The target is a bacterial MBL fold metallo-hydrolase.

Target sequence: MLIECLPTGMFDSNCYIVYNNNEGIIIDAGVSTEEVMKVLDEKKIKIKYIVLTHVHIDHICHVDELREKTGAEVLVHENDSKKLLDPGLNGSGLYGQRMSFKAADRVLKDGDEISAGGINFEIIHTPGHSSGCICIKAENRLFTGDTLFKMARGRTDLGDGDEEEILFSIRNKLMTLDEKTIVYPGHGPATTIGAEKAYH

Starting nanobody, with each chain numbered sequentially: QVQLQESGGGLVQPGGSLRLSCAASGSISSNYIRGWYRQAPGKQREPVAISSFRGNTIYAEPVKGRFTISRDNAQNKVYLQMNSLKPEDTAVYYCWLGSYASPPESWGQGTQVTVSS

Predicted structure:
Amino acid sequence: MLIECLPTGMFDSNCYIVYNNNEGIIIDAGVSTEEVMKVLDEKKIKIKYIVLTHVHIDHICHVDELREKTGAEVLVHENDSKKLLDPGLNGSGLYGQRMSFKAADRVLKDGDEISAGGINFEIIHTPGHSSGCICIKAENRLFTGDTLFKMARGRTDLGDGDEEEILFSIRNKLMTLDEKTIVYPGHGPATTIGAEKAYH
Amino acid sequence: QVQLQESGGGLVQPGGSLRLSCAASGSISSNYIRGWYRQAPGKQREPVAISSFRGNTIYAEPVKGRFTISRDNAQNKVYLQMNSLKPEDTAVYYCWLGSYASPPESWGQGTQVTVSS
Repeated sequence: MLIECLPTGMFDSNCYIVYNNNEGIIIDAGVSTEEVMKVLDEKKIKIKYIVLTHVHIDHICHVDELREKTGAEVLVHENDSKKLLDPGLNGSGLYGQRMSFKAADRVLKDGDEISAGGINFEIIHTPGHSSGCICIKAENRLFTGDTLFKMARGRTDLGDGDEEEILFSIRNKLMTLDEKTIVYPGHGPATTIGAEKAYH
Repeated sequence: QVQLQESGGGLVQPGGSLRLSCAASGSISSNYIRGWYRQAPGKQREPVAISSFRGNTIYAEPVKGRFTISRDNAQNKVYLQMNSLKPEDTAVYYCWLGSYASPPESWGQGTQVTVSS
């Protein structure tokens, strides 16, 4: 399993390309389509899915163009799915951008599994930063979006965020994972579950 | 809590320029985005310019090409250069720090900008 991190998204968001055998997924769509396509073309990667960790503008702002250029299906948790169409719910209105995006091709639920390039990806519903936040687990790797960061957690004061929910998600769903699990957050540098246990 | 203090507002004629400055009371960590909002009388507070830690910027459409946000991470300062000012730019301008993490944000007290002949 190979991972490319593009840390150049809107508000310095991370876009991850996770692949094996020249087939993979994209996690979040905040990085320009031009930059993403350059990596896909250079490494000869076919994208099966674009998986959105949550529907906030800095993680979705290029999703429609990226879907068109790759032919990939866009996946999002059912609780965030309708937010794609609504600038007030996806946060674009807060920043004067007022953007609406096409509906996801499929909705996800807790415990769903998807596969690409022989990699199995498990969906963990981790509400709190938004009601539809997910983490994506593959092997010893965890993509946490805006739920868990290195030495921090996602804000809960926007939209349908909830402080008690994010704490429950982190403590009961993430901190119970193997301590050597590598965490790839939606912003900032990688960490491990073991390193975060003492903080959270 | 980081405290923010704006300066550089005032009265200016149409077509003139002002430079706003915002000083933070402590270090601005890399997880903060920063920017300027404004509120005109009878209107909602609206974003003007936002910069990420890495320097990626977003401008509101009415100010594109006229306003420039910049920052000095070492001095914990954020600036807004406002050129070609118009009467519709009249507002209280607020310095703002936002974060994707908790705790989420801080606001300055505001500085008045008035563009009038």

All structures and binding effects here come from computation rather than measurement.

Round 1. What do the CDR2 mutations F53H, R54V and Y59H do? The binder's Phe53 and Arg54 make backbone hydrogen bonds to target Asp12, Arg54 also rests against target Pro7, and Tyr59 grazes target Gln97.

Result: The trio is predicted to destabilize the complex greatly. No reliable binding arrangement emerges, so the cause cannot be traced.

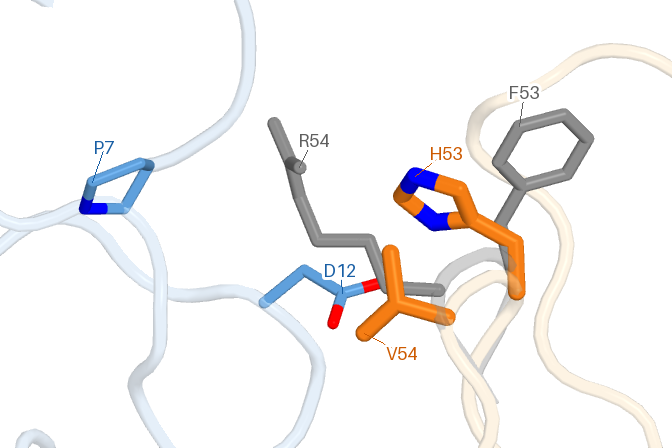
R54V and F53H near target Pro7 and Asp12, with old side chains gray, new ones orange and target residues blue. Each close-up shows one of several predicted models, with close polar atoms joined by dashes; some don't hold up in repeat predictions, and the text doesn't count them.

Round 2. How do R54K and Y100F fare? Arg54 meets target Pro7 and Asp12, while Tyr100 in CDR3 lies against target Phe149 and His187 and bonds backbone to backbone with target Arg155.

Result: Predicted binding is far weaker, and the model cannot place the nanobody with confidence. Both swaps look conservative, but losing either the guanidinium or the hydroxyl may matter.

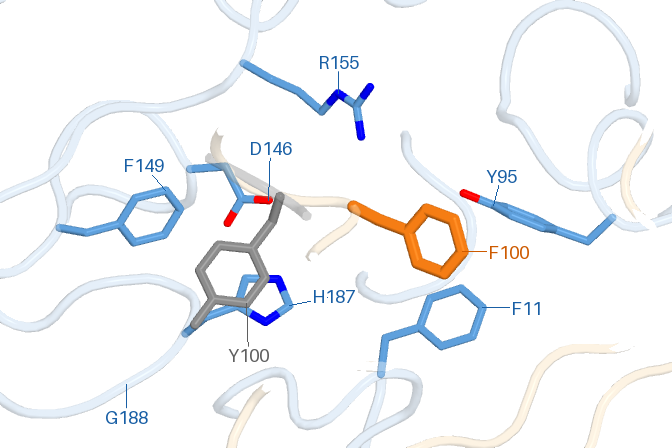
Y100F among target residues including Phe149, Arg155 and His187.

Round 3. What happens with S52P and R54H? In CDR2, Ser52 touches target Phe11 and hydrogen-bonds to target Asp12, which Arg54 also contacts.

Result: These mutations are predicted to diminish binding sharply, again leaving the placement uncertain. Proline lacks serine's hydroxyl and constrains the backbone, which could disturb this loop.

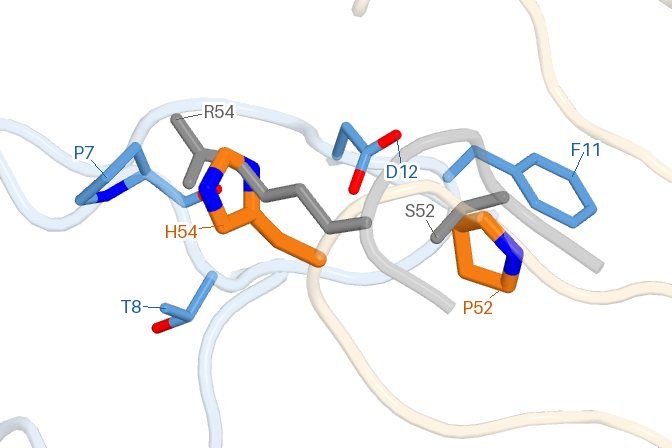
R54H and S52P beside target Pro7, Thr8, Phe11 and Asp12.

Round 4. What follows from I33L and S102A? Ile33 in CDR1 sits against target Phe11, and Ser102 in CDR3 shares a backbone hydrogen bond with target Arg153.

Result: The variant is predicted to bind more tightly and becomes the best design so far. Both contacts persist, and the binder's Ser52 now nestles against target Asp12. Leucine may fit the aromatic ring better, though neither mutation is tested alone.

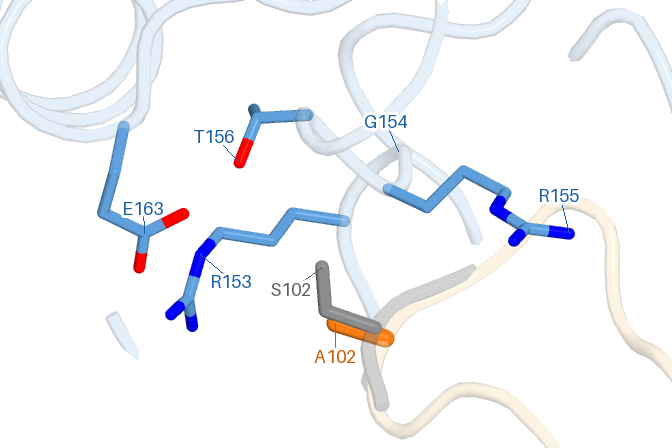
S102A near target Arg153, Gly154 and Arg155.

Round 5. What about L33F, Y59F and A101V? Leu33 contacts target Phe11, Tyr59 now makes a backbone hydrogen bond to target Gln97, and Ala101 in CDR3 touches target Phe149.

Result: A large destabilization of the complex is predicted. Those contacts survive and Val101 adds target Ala152, but the binder's Arg54 loses a hydrogen bond to the backbone of target Pro7. The bulkier Phe33 might shift the neighboring CDR2 loop.

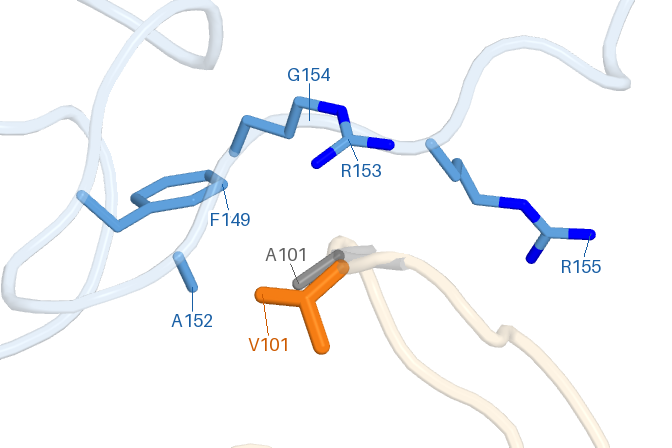
A101V beside target Phe149 and Ala152.

Round 6. How does the design respond to R54M and N56S in CDR2? Both original residues hydrogen-bond to target Asp12, with Arg54 also bonding to the target backbone at Pro7 and Asn56 at Gly9.

Result: Predicted binding is essentially unchanged, and the round 4 design stays. Met54 keeps the backbone bond and contact with target Asp12, while Ser56 only skims the target. Neither arginine's charge nor asparagine's bonds seem indispensable.

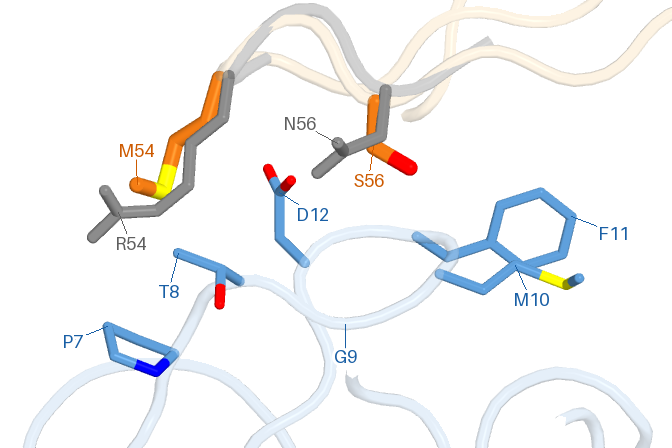
R54M and N56S along the target stretch from Pro7 to Asp12.

Round 7. What do A101T and A102S bring to CDR3? Ala101 touches target Phe149, and Ala102 bonds through its backbone to target Arg153.

Result: The pair is predicted to boost binding and is carried forward. Thr101 reaches both Phe149 and Ala152 of the target and gains a backbone bond with its Arg155, while the restored Ser102 loses the Arg153 bond. Valine also reached Ala152, so the new backbone bond may be the more useful gain.

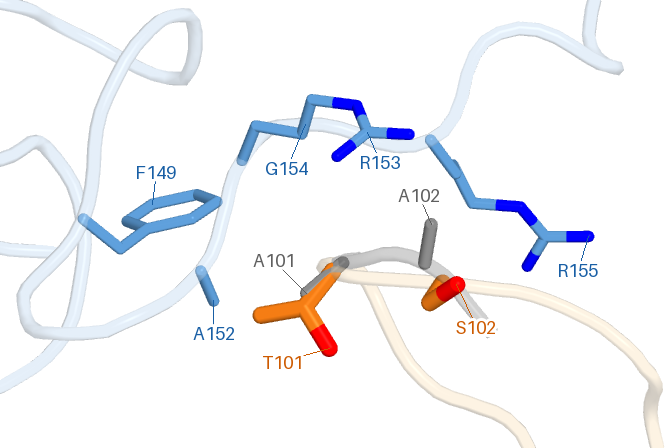
A101T and A102S near target Phe149, Ala152, Arg153 and Arg155.

Round 8. What is the effect of S52G and S102I? Ser52 touches target Phe11 and hydrogen-bonds to target Asp12, whereas Ser102 only brushes target Arg153 and Arg155.

Result: Much weaker binding is predicted. Gly52 gives up the hydrogen bond, and Ile102 adds nothing. Elsewhere, the binder's Ile50 gains target Phe11 and its Ile58 loses target Gln97. As with proline, the missing hydroxyl at 52 is a plausible cause.

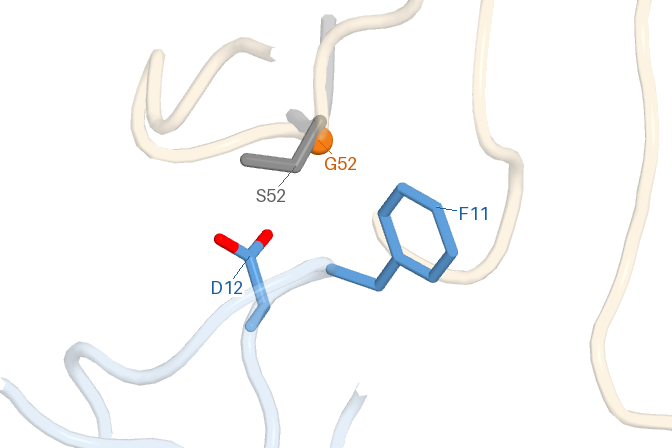
S52G next to target Phe11 and Asp12.

Round 9. Where do T101A and E105L lead? Thr101 contacts target Phe149, Ala152 and Arg155, and Glu105 in CDR3 forms a salt bridge with that arginine.

Result: Together they are predicted to destabilize the complex severely. Ala101 keeps only target Phe149, and Leu105 cannot pair with a charge. Both mutations loosen the hold on target Arg155, which probably explains the drop.

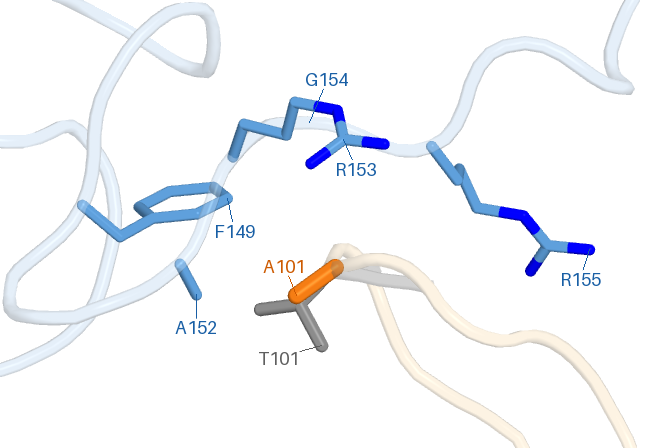
T101A near target Phe149, Ala152 and Arg155.

Round 10. How do L33F and S102Q perform? Leu33 leans on target Phe11, and Ser102 lightly touches target Arg153 and Arg155.

Result: This variant is predicted to bind far more weakly. Phe33 retains target Phe11, the binder's Ile50 joins it there, and Gln102 settles against target Arg155. The contacts do not explain the loss, though Phe33 also features in round 5.

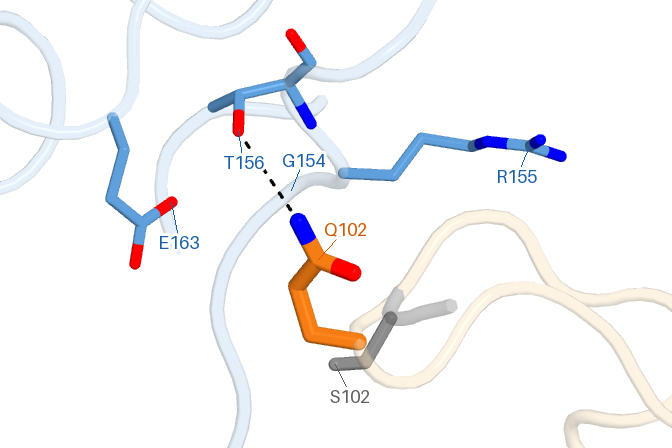
S102Q near target Gly154, Arg155, Thr156 and Glu163.

Round 11. What comes of I50P and S102D? Ile50 in CDR2 rests on target Tyr95, while Ser102 sits loosely by target Arg153 and Arg155.

Result: The mutations are predicted to diminish binding greatly. Pro50 touches target Phe11 as well as Tyr95, but Asp102 forms no salt bridge with either arginine. Proline may distort its strand, and aspartate may bring a charge without a partner.

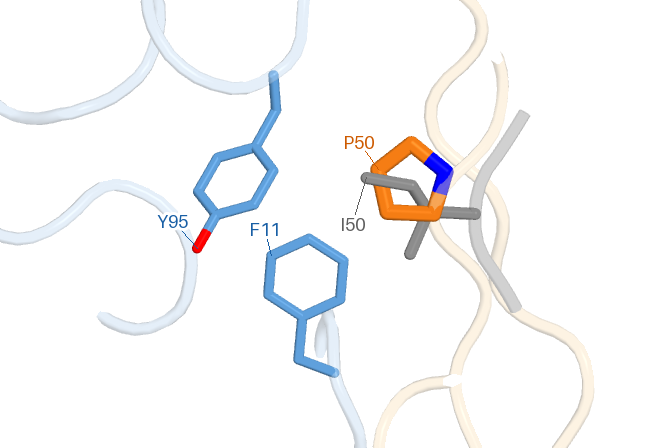
I50P with target Phe11 and Tyr95.

Round 12. What do I50V and E105K do? Ile50 contacts target Tyr95, and Glu105 pairs with the positive charge of target Arg155.

Result: Predicted binding falls steeply, despite new contacts from Val50 to target Phe11, Asn56 to target Gly9 and Met10, and Ala60 to target Gly96. Lys105 loses steady contact, and the binder's Tyr100 loses its backbone bond with target Arg155. Turning attraction into repulsion likely unsettles CDR3.

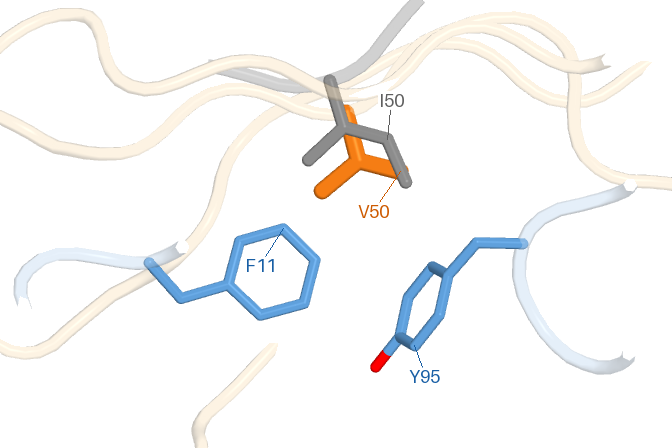
I50V with target Phe11 and Tyr95.

Round 13. What happens with L33V and R54K? Leu33 meets target Phe11, and Arg54 both touches and hydrogen-bonds to target Pro7 and Asp12.

Result: The complex is predicted to be strongly destabilized. Val33 still reaches target Phe11, and Lys54 keeps the hydrogen bonds but no longer rests against target Pro7. Methionine lost that contact without a penalty, so the contacts offer no clear explanation.

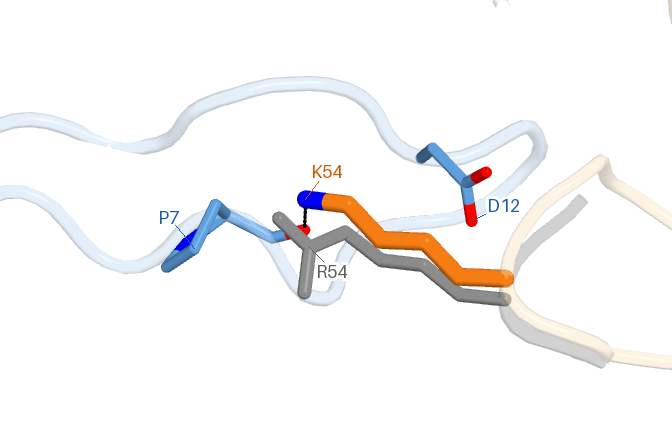
R54K near target Pro7 and Asp12.

Round 14. How do Y100D and E105Y fare? Tyr100 lies against target Phe149 and His187, and both it and Glu105 hold target Arg155.

Result: The nanobody is predicted to bind much more weakly, with no dependable placement. Removing an aromatic anchor and the salt bridge together probably leaves CDR3 too little grip.

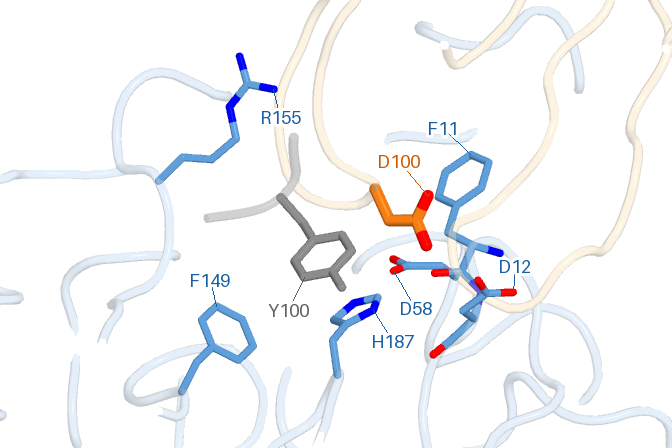
Y100D, laid onto the earlier design's pose, among target residues including Phe149, Arg155 and His187.

Round 15. What follows from F53Y, G98A and P103N? Phe53 bonds through its backbone to target Asp12. In CDR3, Gly98 has no lasting contact, and Pro103 grazes target Arg155 and Asp157.

Result: The set is predicted to stabilize the complex, giving a new best design so far. Tyr53 keeps its bond, Ala98 brushes target Arg155, and Asn103 makes no steady contact. The binder's Ser102 regains a backbone bond with target Arg153, and Glu105 closes against target Arg155, suggesting a better-seated CDR3.

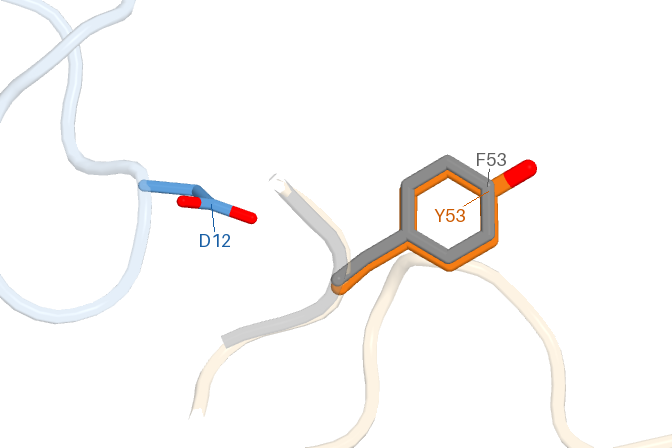
F53Y beside target Asp12.

Round 16. What about Y53L, N56I and E105P? Tyr53 and Asn56 hydrogen-bond to target Asp12, Asn56 also bonds to target Gly9, and Glu105 bridges to target Arg155 while near the like-charged target Asp157.

Result: Binding is predicted to diminish drastically. Leu53 keeps the backbone bond, Ile56 trades its bonds for contact with target Thr8, and Pro105 disengages. Since round 6 tolerates losing Asn56's bonds, the broken salt bridge is the likelier cause.

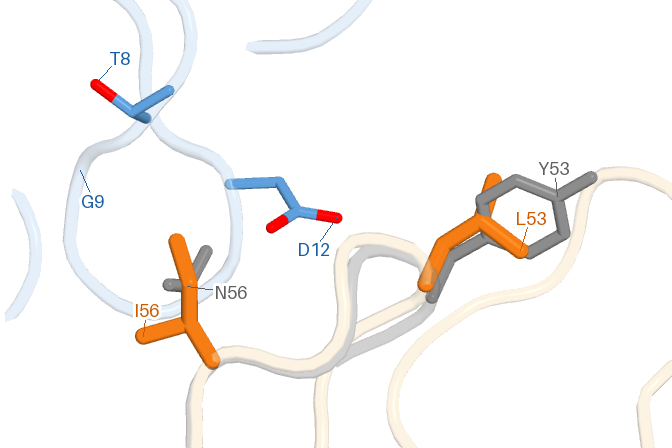
N56I and Y53L near target Thr8, Gly9 and Asp12.

Round 17. What is the effect of S30A in CDR1 and P104G in CDR3? Neither Ser30 nor Pro104 steadily touches the target in the best design so far.

Result: Tighter binding is predicted, and both mutations are kept. Ala30 remains out of contact, but Gly104 makes a backbone bond to target Asp157, and Asn103 now hydrogen-bonds to target Thr156 and Asp157. Ser102 lets go of target Arg153, and Glu105 lies less snugly against target Arg155. Glycine's flexibility plausibly lets the loop rearrange.

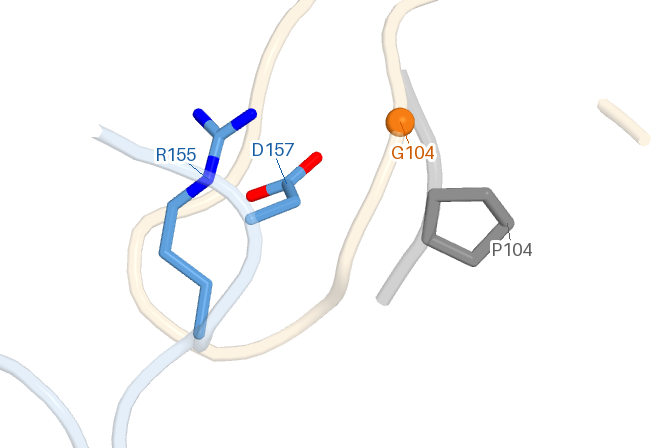
P104G near target Arg155 and Asp157.

Round 18. How does the design respond to Y59M and N103G? Tyr59 only skims target Gln97, while Asn103 hydrogen-bonds to target Thr156 and the backbone of target Asp157.

Result: The pair is predicted to diminish binding. Met59 sits much as tyrosine does, but Gly103 loses its hold on the target, which probably accounts for the decline.

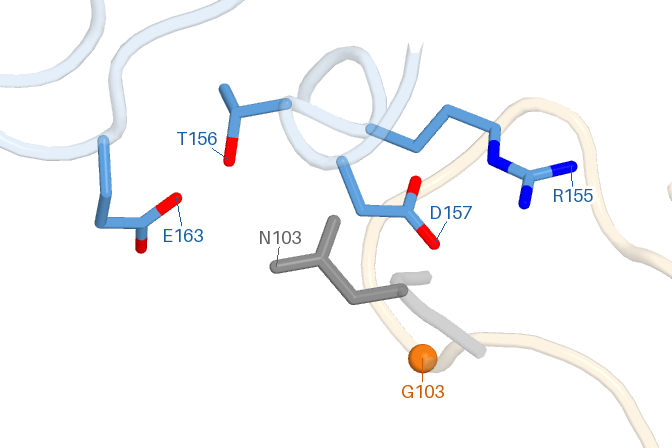
N103G near target Arg155, Thr156 and Asp157.

The best design overall comes from round 17. It carries S30A, I33L, F53Y, G98A, A101T, P103N and P104G, has a confidently modelled interface, and is predicted to bind far more tightly than the starting nanobody.

Final sequence: QVQLQESGGGLVQPGGSLRLSCAASGSISANYLRGWYRQAPGKQREPVAISSYRGNTIYAEPVKGRFTISRDNAQNKVYLQMNSLKPEDTAVYYCWLASYTSNGESWGQGTQVTVSS

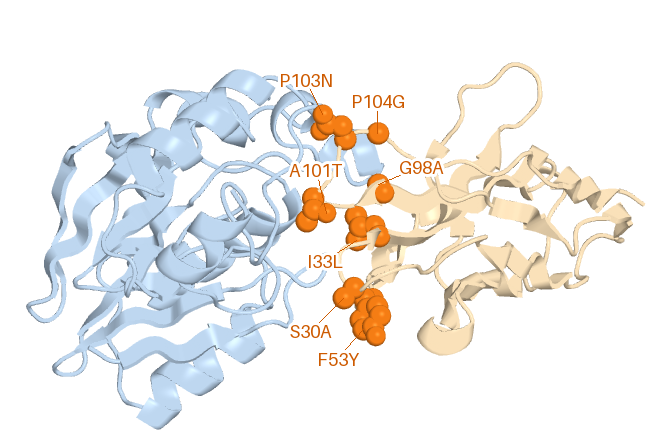
The final complex, with the target pale blue, the binder pale orange and side chains that differ from the start as orange spheres.

What does this target want from a binder? The predictions favor hydrophobic cover for its Phe11 and Tyr95, supplied by the binder's Leu33, Pro47, Ile50, Ile58 and Trp96. At target Asp12, they favor a small hydroxyl side chain at binder position 52, supported by backbone bonds from 53 and 54. Binder positions 54 and 56 allow some latitude, since methionine and serine are tolerated together.

In CDR3, the predictions favor Tyr100 against target Phe149 and His187, Thr101 against target Phe149 and Ala152, and a small residue at 102. Polar Asn103 and flexible Gly104 engage the target's Thr156 and Asp157. Glutamate at 105 is worth keeping: every variant replacing it is predicted to bind far more weakly, although its salt bridge to target Arg155 is not among the final model's contacts.

The predictions argue against phenylalanine or valine at binder position 33, proline at 50 or 52, glycine at 52 or 103, lysine at 54, replacements for Tyr100, and larger or charged residues at 102. Because every round combines mutations, these single-position preferences remain inferences.